# Reading a minibinder interface on a CopG domain protein

The target is a bacterial ribbon-helix-helix CopG domain-containing protein: MNFYYLISDKKMSQNNKEKKIRDKIVHIAFTQHEKEEIKDFAGESNMTSSEFIRDAIREKIKRIKNPEIMNQGSIQLNPELLLKISKDTQKLVELNEEKEKRKNAINNILETSAAIQEEYKKLKDKGLMADLEIETMKIRKLLEGHKSLSRKQISDMTKIDSNKVAIIITNTEFFKLNVVSGRYSKR

The starting design is a 67-residue minibinder: SEELRKDAEEAIEALEKVKEDFDLSEENEELLDQLIDALEEILNGGTDPNQAKLIITNAGVVAEAAQ

A model of the two together, with the target as the first chain:
């Protein structure tokens, strides 16, 4: 499980002569182990986790700008290593964006699944399950004339309730879902 | 049926991996747990075949979205 730290504006010192505005956000994911270590070492330094992370970033930048600060004199950071770090960071950002898209799709599908189960129970309790065969044929015929349609488009065009459409188009024998677009086509 | 039980078992395994790989909100993690519970009910023989197919298909779509 990954934990996100948001590095945001937080003012805590009353003795600070300069007030800094912290209104830019960077999203960083950590493993559970990393989160626990950050919390532990921040506590040892009498810092919040956010203060500890911010301080560590500041120190890293300072060391890059002033290689001699390492007390080794002529030691310089390898430019190829710095370039690799930059590229790896950009790749991690791109992977995180893709994972967020998948997370959003998962959330939408879970909510739809819950609605489908409730509607199924209502139809079963009312003895209306036979009506699904007729409505299934309507939707199959509709999709013969269209490359793909959303659940809402199918509902609007057939005049079938959207939750009932959702039950019907779940049948993978007749219908195919593109999970990215959210559109259905005939199988 | 035995085919539905196999499908349910595979779906449970896939959804447990989704639960591990994604940091879902408390509300959506509860919905995922409800879906897993519904799959386990299929294994216990407490679900009619049509409902079981819906549940298994929904689980498969969740797993596909996670890929």
């Amino acid at each position: 499980m990954n934990f996100y730290y948001l590095i945001s504006d937080k003012k805590m010192s009353q003795n600070n002569k300069e007030k800094k505005i912290r209104d830019k956000i960077v999203h960083i994911a950590f493993t559970q182990h990393e989160k626990e270590e950050i919390k532990d070492f921040a506590g040892e330094s009498n810092m919040t986790s956010s203060e500890f992370i911010r301080d560590a970033i500041r120190e890293k930048i300072k060391r890059i700008k002033n290689p001699e600060i390492m007390n080794q004199g002529s030691i310089q950071l390898n430019p190829e290593l710095l370039l690799k770090i930059s590229k790896d960071t950009q790749k991690l950002v791109e992977l995180n964006e893709e994972k967020e898209k998948r997370k959003n799709a998962i959330n939408n599908i879970l909510e739809t699944s819950a609605a489908i189960q409730e509607e199924y129970k209502k139809l079963k309790d009312k003895g209306l399950m036979a009506d699904l065969e007729i409505e299934t044929m309507k939707i199959r015929k509709l999709l013969e004339g269209h490359k793909s349609l959303s659940r809402k488009q199918i509902s609007d065009m057939t005049k079938i309730d959207s939750n009932k459409v959702a039950i019907i188009i779940t049948n993978t024998e007749f219908f195919k879902l593109n999970v990215v677009s959210g559109r259905y086509s005939k199988r | 049926s035995e085919e539905l039980r196999k499908d349910a078992e595979e779906a449970i395994e896939a959804l447990e991996k989704v639960k591990e790989d994604f940091d879902l909100s408390e509300e959506n993690e509860e919905l995922l747990d409800q879906l897993i519970d519904a799959l386990e009910e299929i294994l216990n023989g407490g679900t009619d075949p049509n409902q079981a197919k819906l549940i298994i298909t929904n689980a498969g779509v969740v797993a596909e979205a996670a890929q």

The site runs along a helical stretch of the target from K99 to K124 and extends to I167, T170, L177 and V179. The binder meets it mainly with helices 2 and 3 and the loop after helix 1. Every structure and outcome here is a computed prediction, with no affinity measurement behind it.

Each variant is built on the incumbent, the best design so far, and compared with it. Swaps are always in the binder.

## Helix 3 and the start of helix 2

Problem: In helix 3, binder L54 rests against target Y120, I167 and T170, I55 touches target Q117, and N58 hydrogen-bonds to target S113. Is predicted binding stronger or weaker for L54A/I55L/N58V?

Solution: Weaker. A54 reaches only target I116 and T170, L55 still meets Q117, and V58 touches I109 and S113 without a hydrogen bond. Binder D48 also loses its links to target Y120 and K124. Reduced packing and lost polar bonds could both contribute.

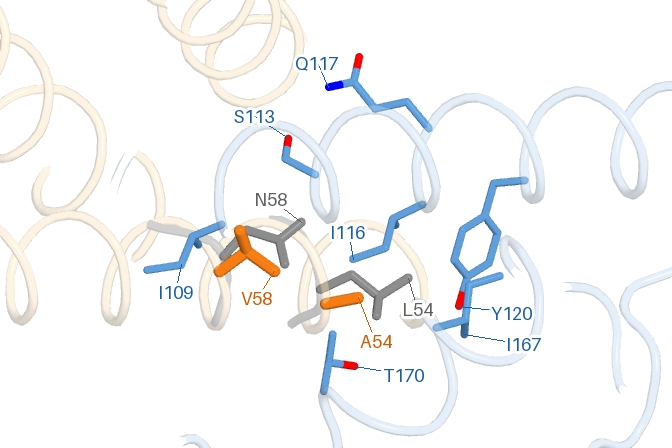
N58V and L54A near target S113, I116, Y120 and T170, with old side chains gray, new ones orange and target residues blue. In every panel, a dashed line is a polar contact in that particular model; the description keeps to bonds found in a majority of the models.

Problem: Binder N28, in helix 2, hydrogen-bonds to target N107. Is modelled binding enhanced by N28H?

Solution: No, it is essentially unaltered. Histidine stays against N107 but hydrogen-bonds to target E111 instead, apparently an even trade. The starting design stays.

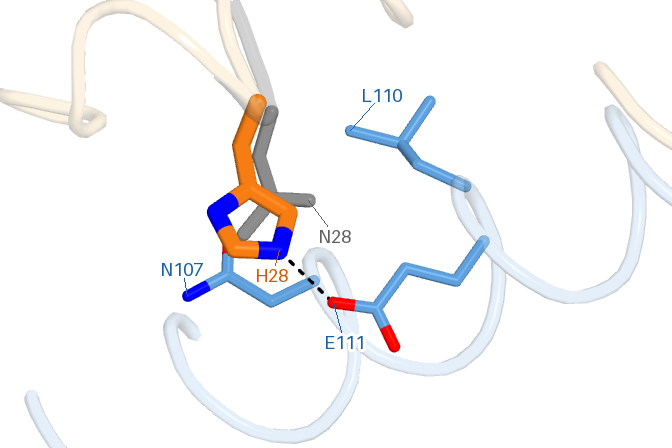
N28H beside target N107, L110 and E111.

Problem: Say we engineer N28D at that same contact with target N107. Should we expect a gain, a loss or no real change in binding?

Solution: A predicted loss. Aspartate keeps the hydrogen bond, but both it and binder E27 now lie near target E111. Repulsion between negative charges is the likely cost, one that asparagine and histidine avoid.

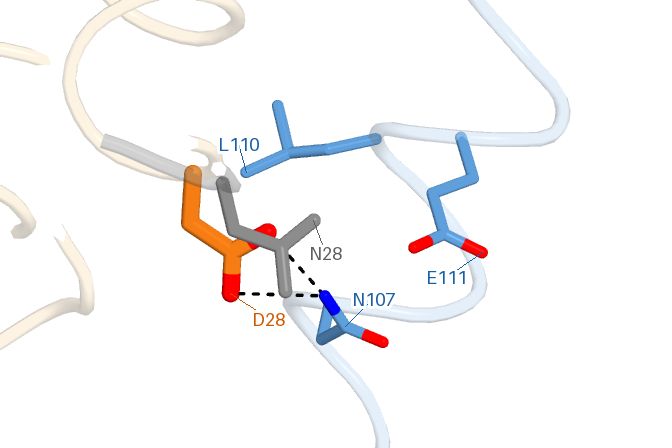
N28D beside target N107, L110 and E111.

## The loops and the face of helix 3

Problem: Binder loop residues D23 and Q67 make backbone hydrogen bonds to target K103 and R102, respectively. A65, in helix 3, grazes the target around A105 and V179. Would D23E/A65Q/Q67H be preferred over the incumbent for engaging the target?

Solution: No, the incumbent is predicted to bind far better. The variant cannot be placed reliably on the target, so there are no contacts to explain the result or single out a swap.

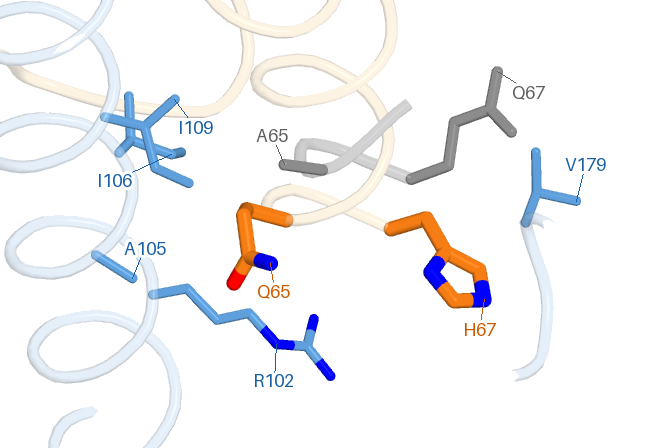
A65Q and Q67H near target R102, A105, I106 and V179.

Problem: Binder L54 lies against target Y120, I167 and T170, I55 against Q117, and V61 against I109 and L177. Which word fits the computed binding of L54Y/I55S/V61M, stronger or weaker?

Solution: Weaker. Y54 hydrogen-bonds to the backbone of target S113 and touches I116, Q117 and T170, but leaves Y120 and I167. S55 has no lasting contact, and M61 keeps only I109. The new bond probably cannot repay the lost packing.

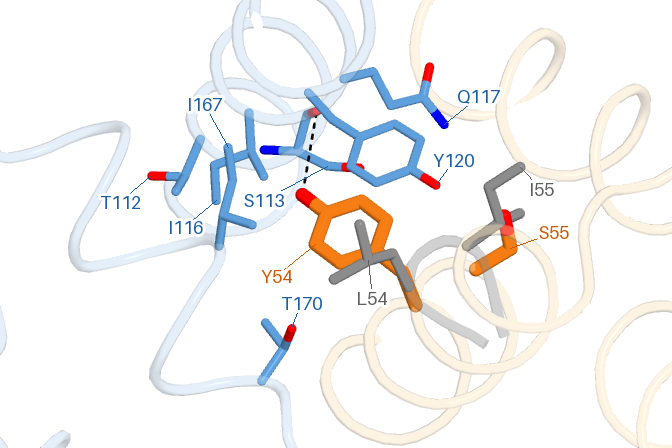
L54Y and I55S near target S113, I116, Q117 and Y120.

Problem: Binder N28 bonds to target N107, N50 in helix 3 only brushes Y120, and V61 meets I109 and L177. Does N28H/N50H/V61E enhance predicted binding?

Solution: Yes, and it becomes the incumbent. H28 again bonds to target E111. H50 settles against Y120, I167 and T170 and hydrogen-bonds to the I167 backbone, while E61 touches I109. Since N28H alone is neutral, the added reach of H50 is a plausible explanation, though no variant isolates it.

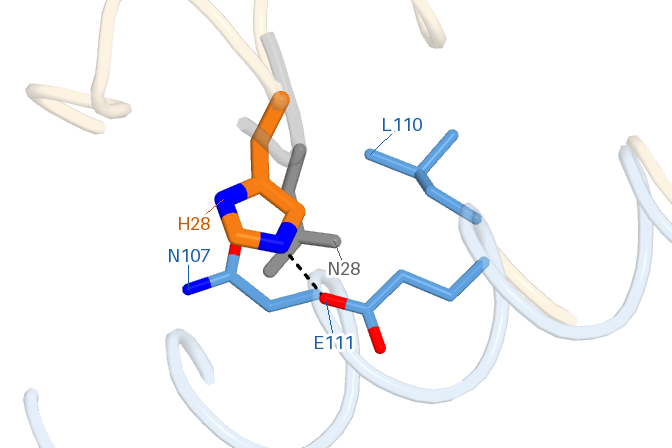
N28H beside target N107, L110 and E111.

## Around target Y120 and S113

Problem: Binder D48, in the loop before helix 3, hydrogen-bonds to target Y120 and forms a salt bridge with K124. Suppose we introduce D48W: gain, loss or no real change in modelled binding?

Solution: Loss. Tryptophan only skims those residues. This spot seems to reward a negative charge more than a large aromatic surface.

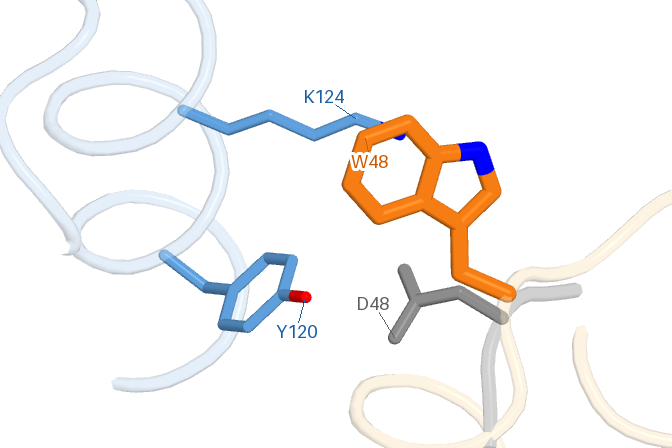
D48W beside target Y120 and K124.

Problem: Binder V18, in helix 1, touches target I106. K53 is in faint contact with target T170 and T172, and L54 now sits against I116, Y120 and T170. Would predictions favor V18A/K53R/L54W over the incumbent?

Solution: No, the incumbent is expected to bind far better. A18 lets go of target I106, and R53 leans on T172. W54 meets I116, Q117, A166 and T170, but both it and binder H50 lose their packing with Y120. The bulky ring may disrupt this patch, although the other swaps could share the blame.

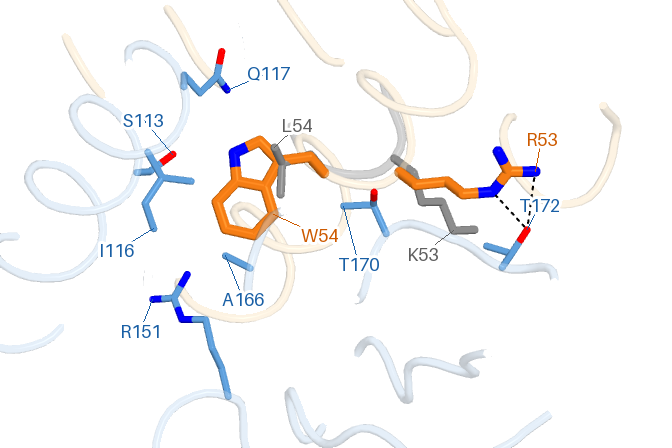
L54W and K53R near target I116, Q117, A166, T170 and T172.

Problem: Binder N58 hydrogen-bonds to target S113. Pick the word for the predicted binding of N58M: stronger or weaker?

Solution: Weaker. Methionine touches S113 and reaches target I116, but gives up the hydrogen bond. Together with the earlier valine variant, this suggests that a compact polar side chain suits the serine better than a hydrophobic one.

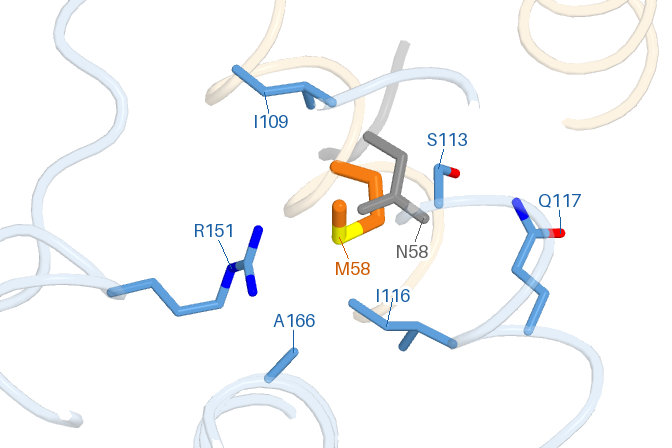
N58M near target I109, S113 and I116.

## Helix 1 and the loop that follows

Problem: Binder E20, in helix 1, has no persistent contact with the target. Is computed binding enhanced by E20A?

Solution: Yes, and the swap is carried forward. A20 makes no steady contact either, so the interface does not explain the gain. Alanine may favor the helix, or removing a charge may help this acidic binder.

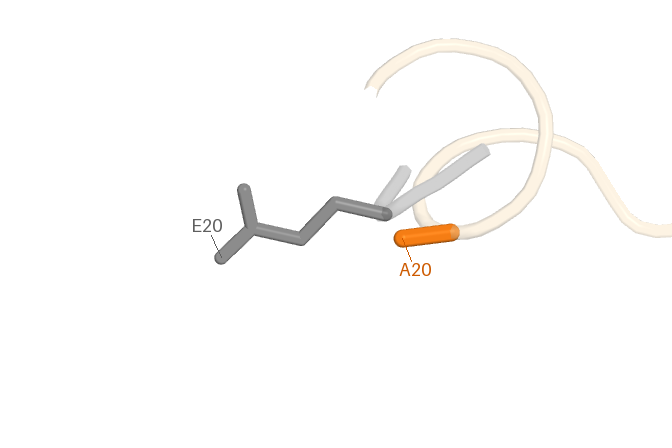
E20A, with no target residue close enough to draw.

Problem: Binder loop residue F22 nestles among target K99, R102, K103 and I106. Nearby L24 touches target K103, and L31 in helix 2 covers L110 and E111. If we build F22Y/L24V/L31M, does predicted binding gain, lose or hold steady?

Solution: It loses heavily. Each new side chain keeps its predecessor's partners, so local contacts offer no explanation. Farther away, packing lapses between binder D48, T57 and E61 and target Y120, T170 and L177, respectively, hinting at a shift of the whole binder.

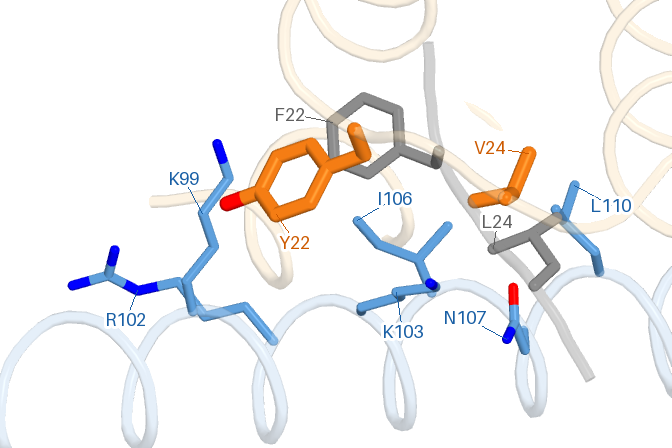
F22Y and L24V near target K99, R102, K103 and I106.

## The patch at target I116

Problem: Binder L54 sits among target I116, Y120 and T170. Would L54K be preferred over the incumbent?

Solution: No, the incumbent's predicted binding is far better. The model finds no trustworthy arrangement for the complex. A charge in this largely nonpolar patch is probably costly to bury.

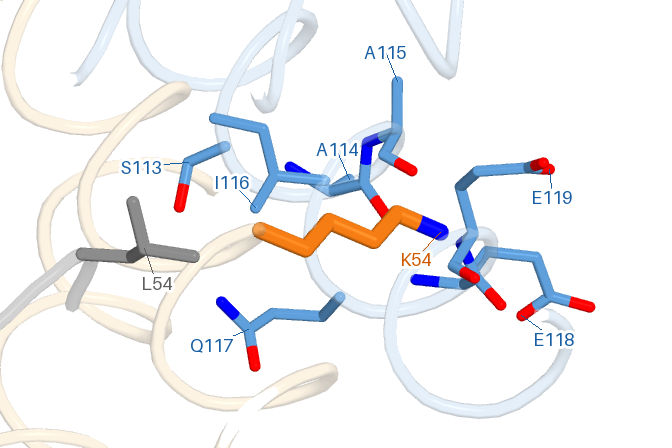
L54K, laid onto the earlier design's pose, near target S113, I116 and Q117.

Problem: L54I replaces that same leucine, between target I116, Y120 and T170, with its isomer. Is modelled binding stronger or weaker?

Solution: Weaker. Isoleucine keeps only Y120, and binder D48 and E64 lose packing against target Y120 and V179, respectively. Shape seems to matter as well as hydrophobicity: branching next to the backbone changes what the side chain can reach.

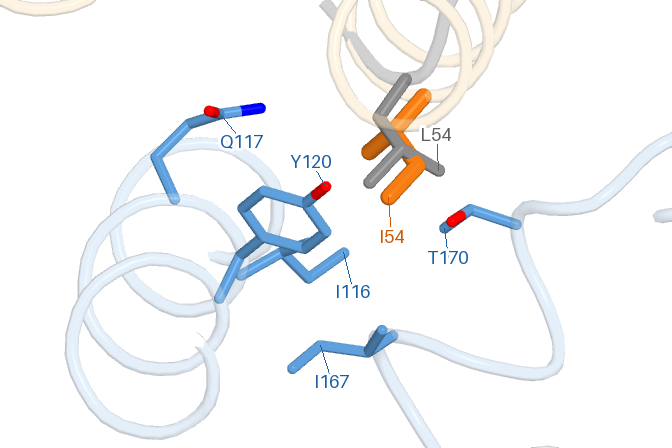
L54I near target I116, Y120 and T170.

## Helix 2 and both ends of helix 3

Problem: Binder L32, in helix 2, touches target L110. D48 engages target Y120 and K124, and A66 lightly brushes R102 and I106. Is binding expected to be enhanced by L32K/D48N/A66I?

Solution: No, it is predicted to be greatly diminished. K32 still meets L110, N48 keeps the Y120 hydrogen bond but loses the salt bridge, and I66 remains marginal. The missing charge pair echoes D48W, and lysine beside a leucine may add to the cost.

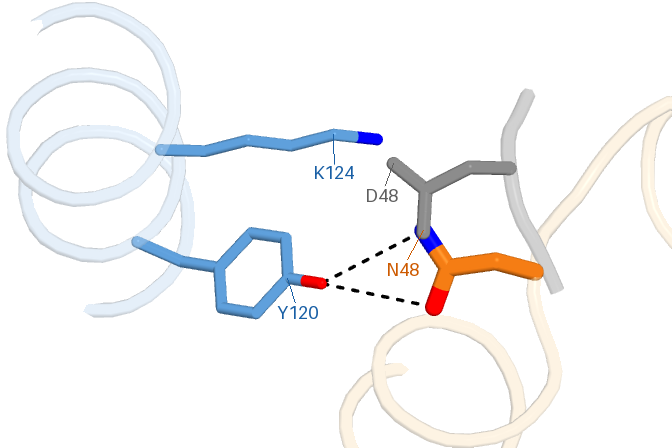
D48N beside target Y120 and K124.

Problem: Binder L31 covers target L110 and E111, E61 now lies against I109, L177 and V179, and Q67 makes a backbone hydrogen bond to R102. Say we engineer L31M/E61Y/Q67K. Gain, loss or no real change in predicted binding?

Solution: Gain, so this variant becomes the incumbent. M31 extends to target A114, Y61 keeps the same partners, and K67 only grazes R102. An aromatic ring plausibly suits that hydrophobic patch better than a carboxylate, but the credit belongs to the set.

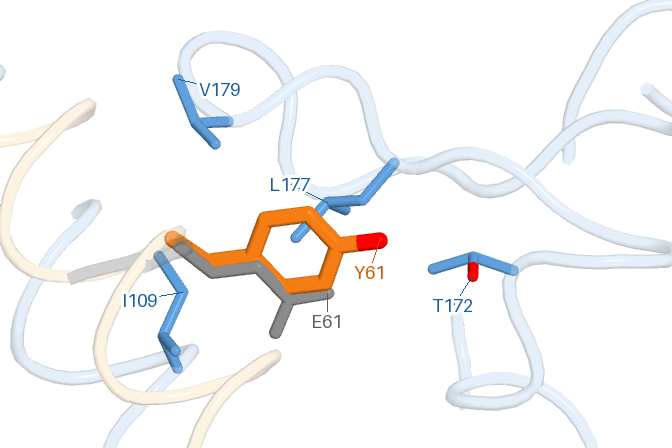
E61Y near target I109, T172, L177 and V179.

## What the target wants

The best design carries E20A/N28H/L31M/N50H/V61Y/Q67K relative to the start. It is predicted to bind far better, with a confidently modelled interface.

Its sequence is: SEELRKDAEEAIEALEKVKADFDLSEEHEEMLDQLIDALEEILNGGTDPHQAKLIITNAGYVAEAAK

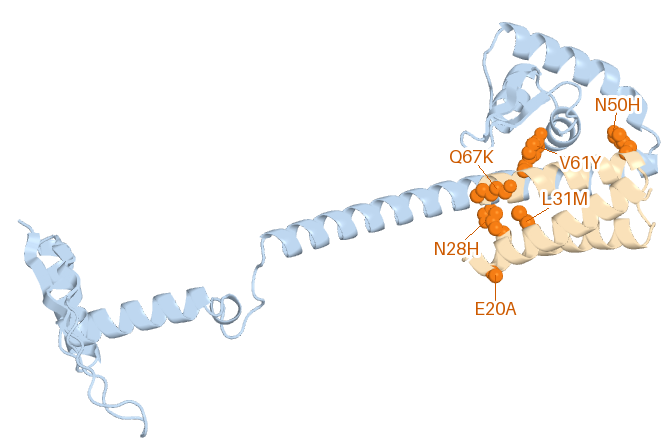
The final complex, with the target pale blue, the binder pale orange and side chains that differ from the start as orange spheres.

The predictions favor a hydrophobic strip on the binder: F22 by target K99 to I106, M31 and L32 on L110, V62 on I106, I109 and L110, and Y61 on I109, L177 and V179. Leucine at binder position 54, against target I116, Y120 and T170, has the firmest support. Isoleucine and lysine each fare worse alone, as do combinations containing alanine, tyrosine or tryptophan.

Around that strip, the predictions favor acidic D48 facing target Y120 and K124, and compact, polar N58 by S113, although its hydrogen bond is absent from the final model. Binder position 28 accepts asparagine or histidine, and alanine beats glutamate at position 20, away from the target. Support for M31, H50, Y61 and K67 comes only from combined swaps.

The modelled results argue against an acidic residue beside target E111, a charge at binder position 54, a hydrophobic replacement for N58, and giving up the salt bridge to target K124.